What a Binder Needs at the Surface of ASC, an Inflammasome Adaptor

The surface covered by the binder was a stretch of helices and neighbouring loops, where hydrophobic side chains lay among many charged ones. It belonged to apoptosis-associated speck-like protein containing a CARD (ASC), from the frog group Hyloidea.

Target sequence: MSGYTSQETTKMEDQGAAAGDENHFVDEHRTELIQRVTLVSPILDDLLQLRLLTCEAYNKVRRIQTSEDQMRELYDYVNSWGSKDKDKFLQSLIKHNSPLIRDLEGS

Starting sequence of the 74-residue minibinder: SNYLEEFLRDEGGFSDAQVRAVVDVRNSAKTPKGRNQIKAAYYLYRIELSGKKFKDLSESDKEAIIKALVKRLQ

Structures and outcomes alike were computed, with effects judged by comparing predicted interfaces rather than by measurement. Each trial mutated the binder's baseline, the best design so far, which stayed in place unless a variant outscored it.

Trial 1. Arg46 to Gln and Glu48 to Leu in helix 3, with Arg72 to Tyr in helix 4, scored below the starting design. Neither version was placed reliably on the target, so contacts could not explain the difference.

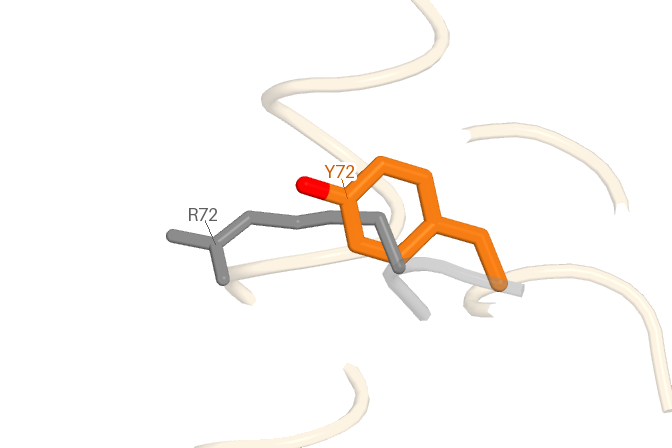
Arg72 to Tyr, with the old binder overlaid on the new pose and no target residue near enough to draw; close-ups show old side chains gray, new ones orange and target residues blue. In every panel, a dashed line is a polar contact in that particular model; only those that persist from model to model count as bonds in the text.

Trial 2. Arg26 to Tyr in helix 2, with Pro32 to Val and Arg46 to Leu in helix 3, gave a far better predicted binder and a new baseline. A credible pose appeared, with Val32 against the target's Asn23, while Tyr26 and Leu46 had no consistent partners. Replacing proline may have steadied helix 3, but no mutation was tested alone.

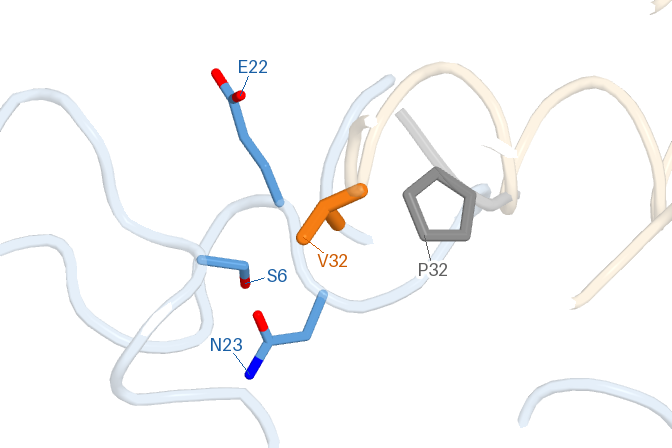
Pro32 to Val near target Ser6, Glu22 and Asn23, with the old binder overlaid on the new pose.

Trial 3. With Arg35 to Trp and Lys39 to Gln, both in helix 3, predicted affinity fell sharply. Lys39 had formed a salt bridge with the target's Asp87, whereas Arg35 had no stable contact. The variant had no dependable pose, and the lost bridge, the bulky tryptophan or both could have been responsible.

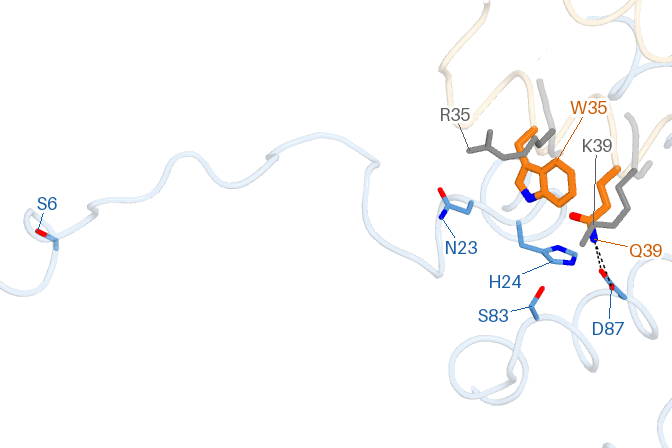
Lys39 to Gln and Arg35 to Trp near target Asn23, His24, Ser83 and Asp87.

Trial 4. Asn36 to Val and Ile47 to Met, also in helix 3, scored far below the baseline. Asn36 had hydrogen-bonded to the backbone of target Glu22 and rested on His24, while Ile47 had lain against target Gln91 and Ile94. Valine's side chain cannot make that hydrogen bond, one possible reason the binder could no longer be placed with confidence.

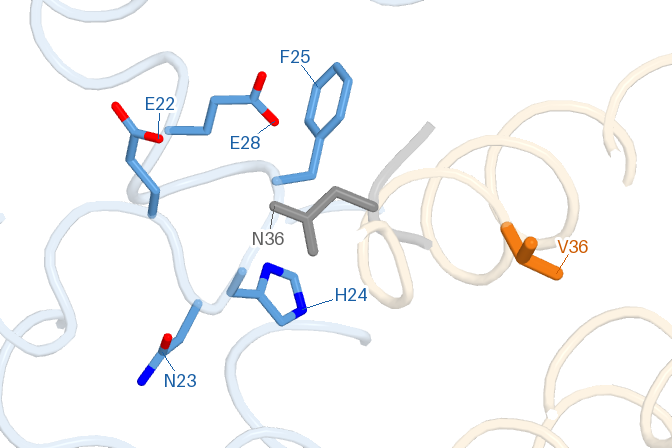
Asn36 to Val near target Glu22, Asn23 and His24, with the variant overlaid on the earlier pose.

Trial 5. Ile47 to Tyr and Glu48 to Lys raised predicted affinity and were carried forward. Position 47 left target Gln91, kept Ile94, and added Lys95 and Ser98, with a hydrogen bond to the Lys95 backbone. Position 48 gave up its contact with target Ser98 and its salt bridge with Arg102. As the pose shifted, binder Phe7 left target Gln91, but Leu4 and Tyr26 reached target Met12, and Val23 reached Thr10. The added packing may have outweighed the lost bridge.

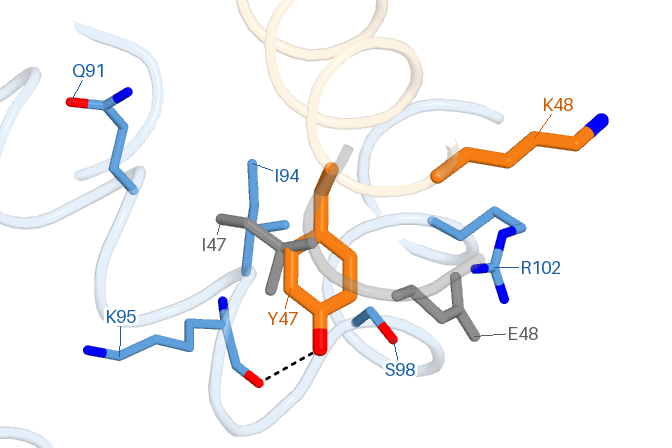
Ile47 to Tyr and Glu48 to Lys near target Gln91, Ile94, Lys95, Ser98 and Arg102.

Trial 6. Tyr3 to Asp in helix 1, with Lys33 to Pro and Tyr47 to Leu in helix 3, made a much poorer predicted binder. Tyr3 had covered target Lys84, Asp87 and Lys88, Lys33 had paired with Glu28, and Tyr47 had spanned Ile94, Lys95 and Ser98. Removing two rings and a salt bridge while putting proline into a helix offered several explanations for the unresolved pose.

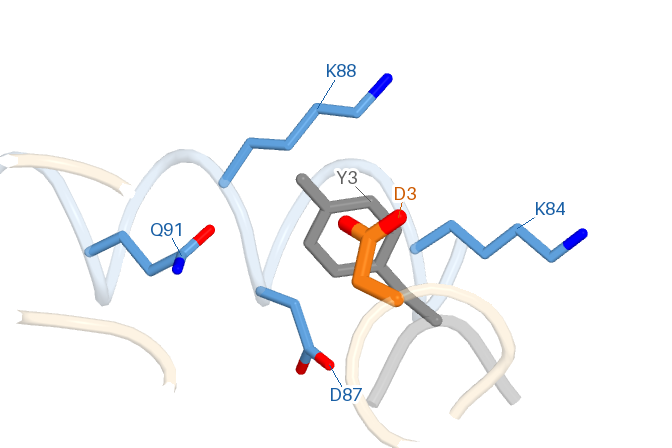
Tyr3 to Asp near target Lys84, Asp87 and Lys88, with the variant overlaid on the earlier pose.

Trial 7. Tyr3 to Lys and, in helix 2, Asn27 to Asp were together expected to hurt badly. No trustworthy pose remained. Asn27 had only grazed target Thr10, Lys11 and Met12, so Tyr3 had more contact to lose. Variants with either charge at position 3 had now fared poorly, suggesting that this patch suited a ring lying across its side chains.

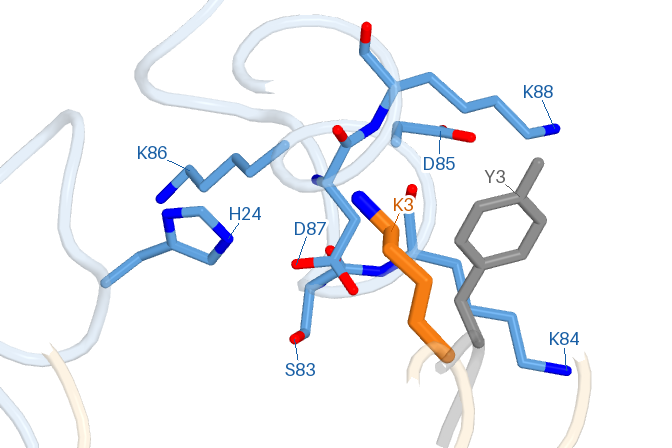
Tyr3 to Lys near target Ser83, Lys84, Asp87 and Lys88, with the variant overlaid on the earlier pose.

Trial 8. Glu5 to Arg in helix 1 and Leu44 to Lys in helix 3 scored far lower. Glu5 had touched target Met12, and Leu44 had nestled among Ile94, Ile101, Arg102 and Glu105. Burying a charge against two isoleucines is costly, which could explain why the binder found no clear position.

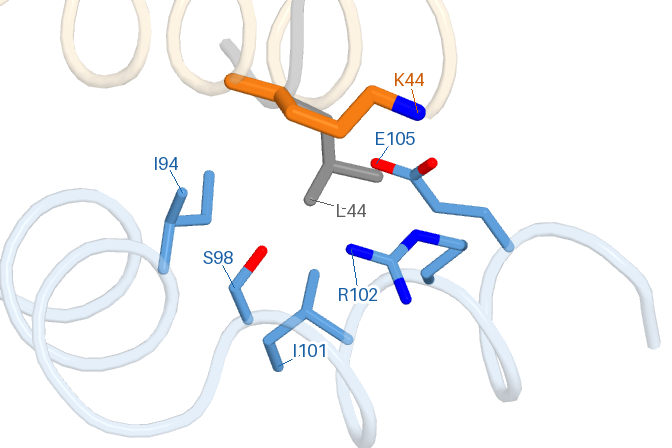
Leu44 to Lys near target Ile94, Ile101, Arg102 and Glu105.

Trial 9. Predicted affinity dropped steeply with Asn2 to Asp, in the opening loop, and Ala40 to Gly, in helix 3. Asn2 had rested on target Met12, and Ala40 on Phe25 and Glu105. The pose became uncertain, perhaps because glycine removed a well-placed methyl group and loosened the helix.

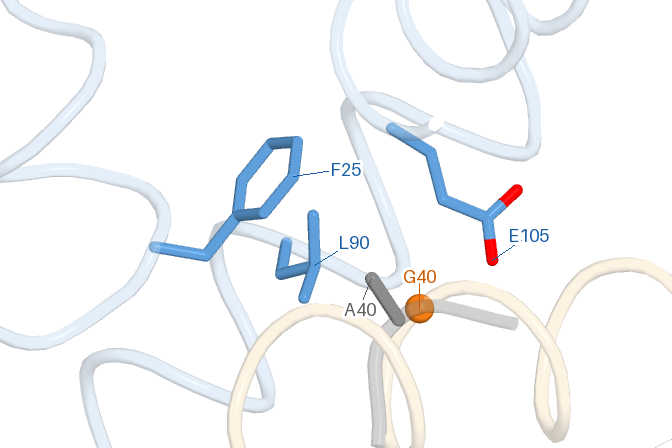
Ala40 to Gly near target Phe25, Leu90 and Glu105.

Trial 10. Lys39 to Ile and Tyr42 to Phe, both in helix 3, scored far above the baseline and replaced it. Lys39 had made salt bridges with target Asp14 and Asp87, yet Ile39 only brushed Asp87, and neither ring at position 42 had a lasting target contact. Binder Tyr3 gained target Ser83, while Val23 lost Thr10 and Tyr47 lost its hydrogen bond to Lys95. These contacts did not explain the gain, but they showed that the Lys39 bridges were dispensable here.

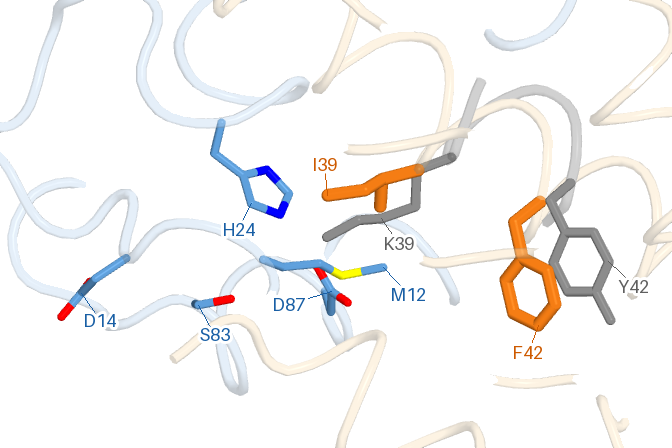
Lys39 to Ile and Tyr42 to Phe near target Asp14, His24, Ser83 and Asp87.

Trial 11. Val32 to Thr and Ala40 to Met produced a far poorer predicted binder. Val32 had sat against target Glu22 and Asn23, and Ala40 against Phe25 and Glu105, but the variant could not be placed reliably. Taken with the glycine result, this suggested a snug space at position 40 that alanine filled and methionine overcrowded, although both trials included another mutation.

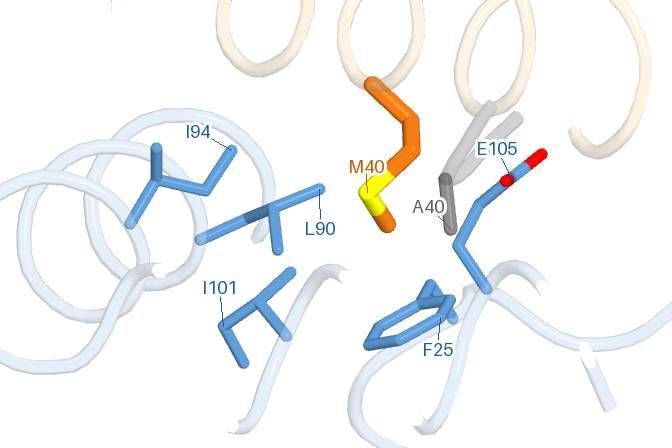
Ala40 to Met near target Phe25, Leu90, Ile94, Ile101 and Glu105.

Trial 12. Tyr26 to Phe, Asn27 to Ser and Arg72 to Asp lowered predicted affinity greatly. Position 26 lost its packing on target Met12 and its hydrogen bond to Gln15, and position 27 lost its bond to the Thr10 backbone. Arg72's salt bridge with target Glu105 gave way to two neighbouring negative charges, which probably repelled each other. In the shifted pose, binder Arg35 gained a hydrogen bond to the backbone of target Asn23.

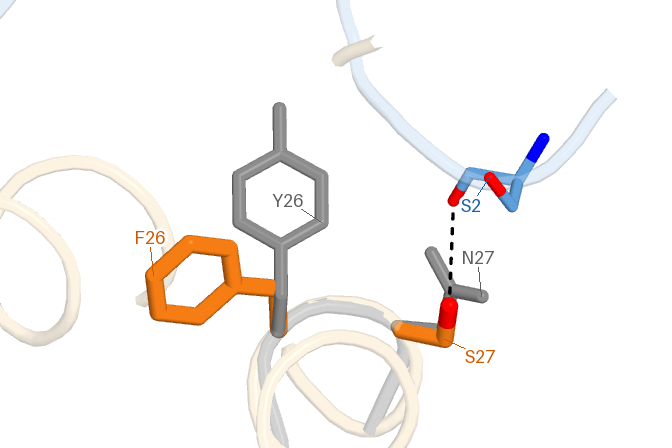
Asn27 to Ser and Tyr26 to Phe with target Ser2, the old binder overlaid on the new pose.

Trial 13. Tyr26 to Phe, now paired with Gln37 to Ala in helix 3, scored below the baseline. Phe26 again held neither target Met12 nor Gln15, and Ala37 could not keep glutamine's hydrogen bond to the Glu105 backbone. The binder moved, gaining packing on target Gln91 and Leu90 but losing some on Ser83 and Glu22. Both mutations removed hydrogen-bonding groups that may have fixed its position.

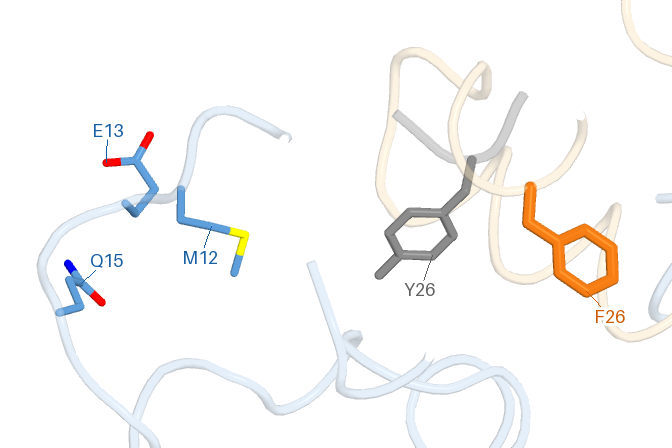
Tyr26 to Phe near target Met12, Glu13 and Gln15.

Trial 14. Glu5 to Gly and Tyr47 to Trp were expected to hurt. Glycine lost a faint contact with target Lys11 and Met12, while tryptophan kept Ile94 and Lys95 but missed Ser98. The larger ring may have fitted less well, or glycine may have weakened helix 1.

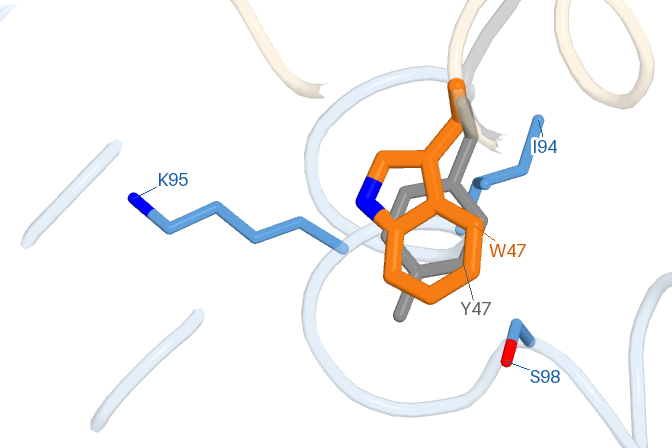
Tyr47 to Trp near target Ile94, Lys95 and Ser98.

Trial 15. Tyr43 to Thr and Leu44 to Val, neighbours in helix 3, scored much worse. Tyr43 had hydrogen-bonded to target Asp87 and packed against it and Gln91, while Leu44 had filled the site beside Ile94 and Ile101. Both replacements were shorter and less suited to a helix, plausibly why no convincing pose emerged.

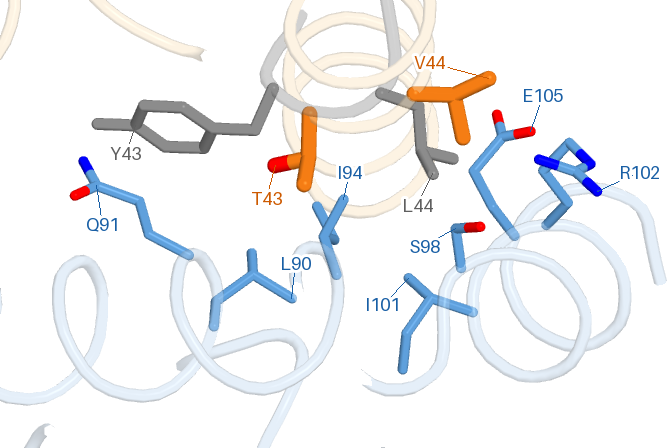
Leu44 to Val and Tyr43 to Thr near target Gln91, Ile94 and Ile101, with the variant overlaid on the earlier pose.

Trial 16. After Glu5 to Lys and Arg72 to Pro, predicted affinity was far lower. Position 5 lost its light touch on target Lys11 and Met12, position 72 lost its bridge to Glu105, and Tyr3 left target Ser83 as the pose moved. Proline may also have disturbed helix 4.

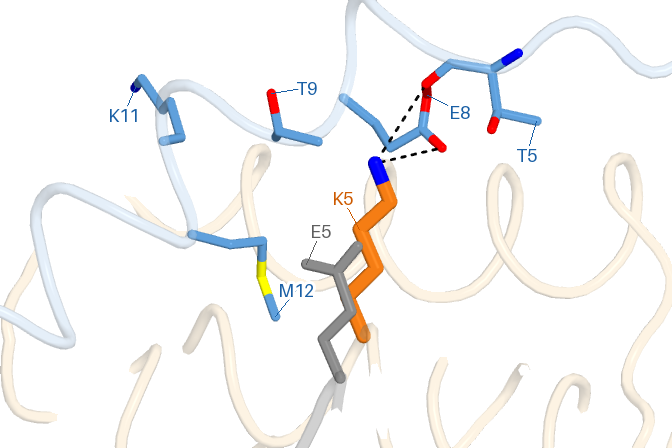
Glu5 to Lys near target Glu8, Lys11 and Met12.

Trial 17. Val22 to Trp in helix 2, with Tyr47 to Leu, made a poorer predicted binder. Position 22 had no regular partner before or after, while Leu47 kept target Ile94 but not Lys95 or Ser98. The binder shifted, gaining a hydrogen bond from Tyr3 to target Asp87, but Lys33 left target Glu28 and Lys52 left target Lys95. Leucine apparently lacked tyrosine's reach.

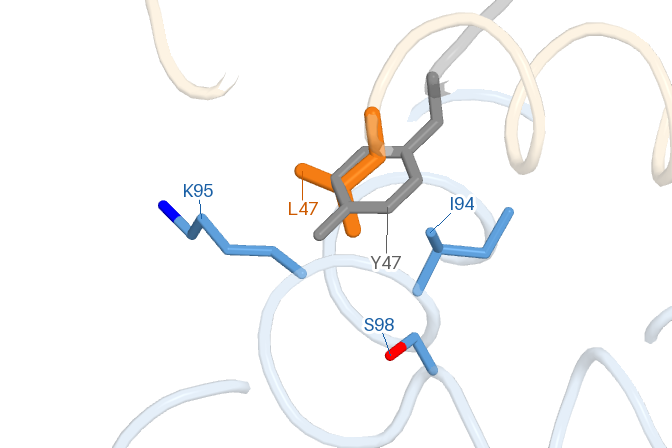
Tyr47 to Leu near target Ile94, Lys95 and Ser98.

Trial 18. Val22 to His and Arg35 to His scored far below the baseline. Position 22 remained without a steady contact, and His35 lost the salt bridge Arg35 had by now formed with target Glu13, probably because histidine is shorter and mostly neutral. The pose shifted, costing Tyr3 its packing on target Asp87 and Lys52 its packing on target Lys95.

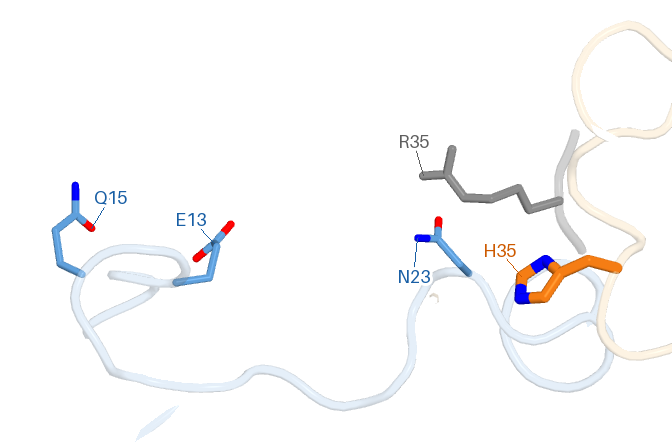
Arg35 to His near target Glu13, Gln15 and Asn23.

The best design came from trial 10, carrying Tyr26, Val32, Ile39, Phe42, Leu46, Tyr47 and Lys48. It was a far better predicted binder than the start, with a confidently modelled interface.

Final sequence: SNYLEEFLRDEGGFSDAQVRAVVDVYNSAKTVKGRNQIIAAFYLYLYKLSGKKFKDLSESDKEAIIKALVKRLQ

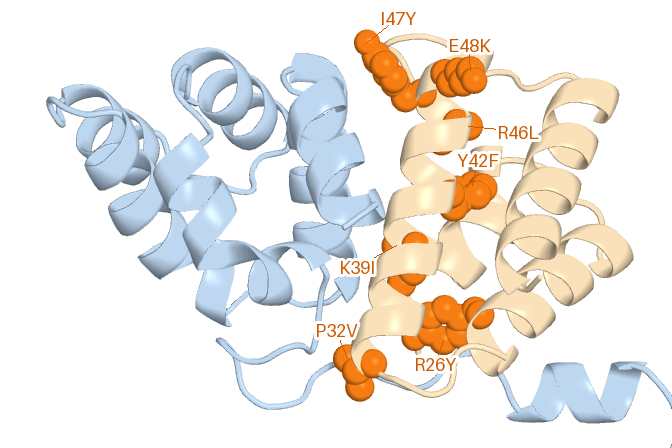
The final complex, with the target pale blue, the binder pale orange and side chains that differ from the start as orange spheres.

Because mutations always came in groups, preferences at single positions remained inferences. The predictions favored an interface built on binder helix 3: a small Ala40 against target Phe25, a hydrophobic Leu44 against Ile94 and Ile101, Tyr43 bonding to Asp87, and Tyr47 reaching across Ile94, Lys95 and Ser98. On the flanks, they favored Tyr3 over target Ser83, Lys84 and Asp87, Tyr26 at Met12 and Gln15, and Val32 at Glu22 and Asn23. Amide side chains at binder positions 27, 36 and 37 suited the target's backbone, and arginines at 35 and 72 suited its Glu13 and Glu105, whereas the salt bridges from positions 39 and 48 could be given up. The predictions argued against charge at binder positions 3 and 44, shrinking or enlarging Ala40, shortening Tyr43, Leu44 or Tyr47, placing an acid beside target Glu105, and introducing proline or glycine into the helices.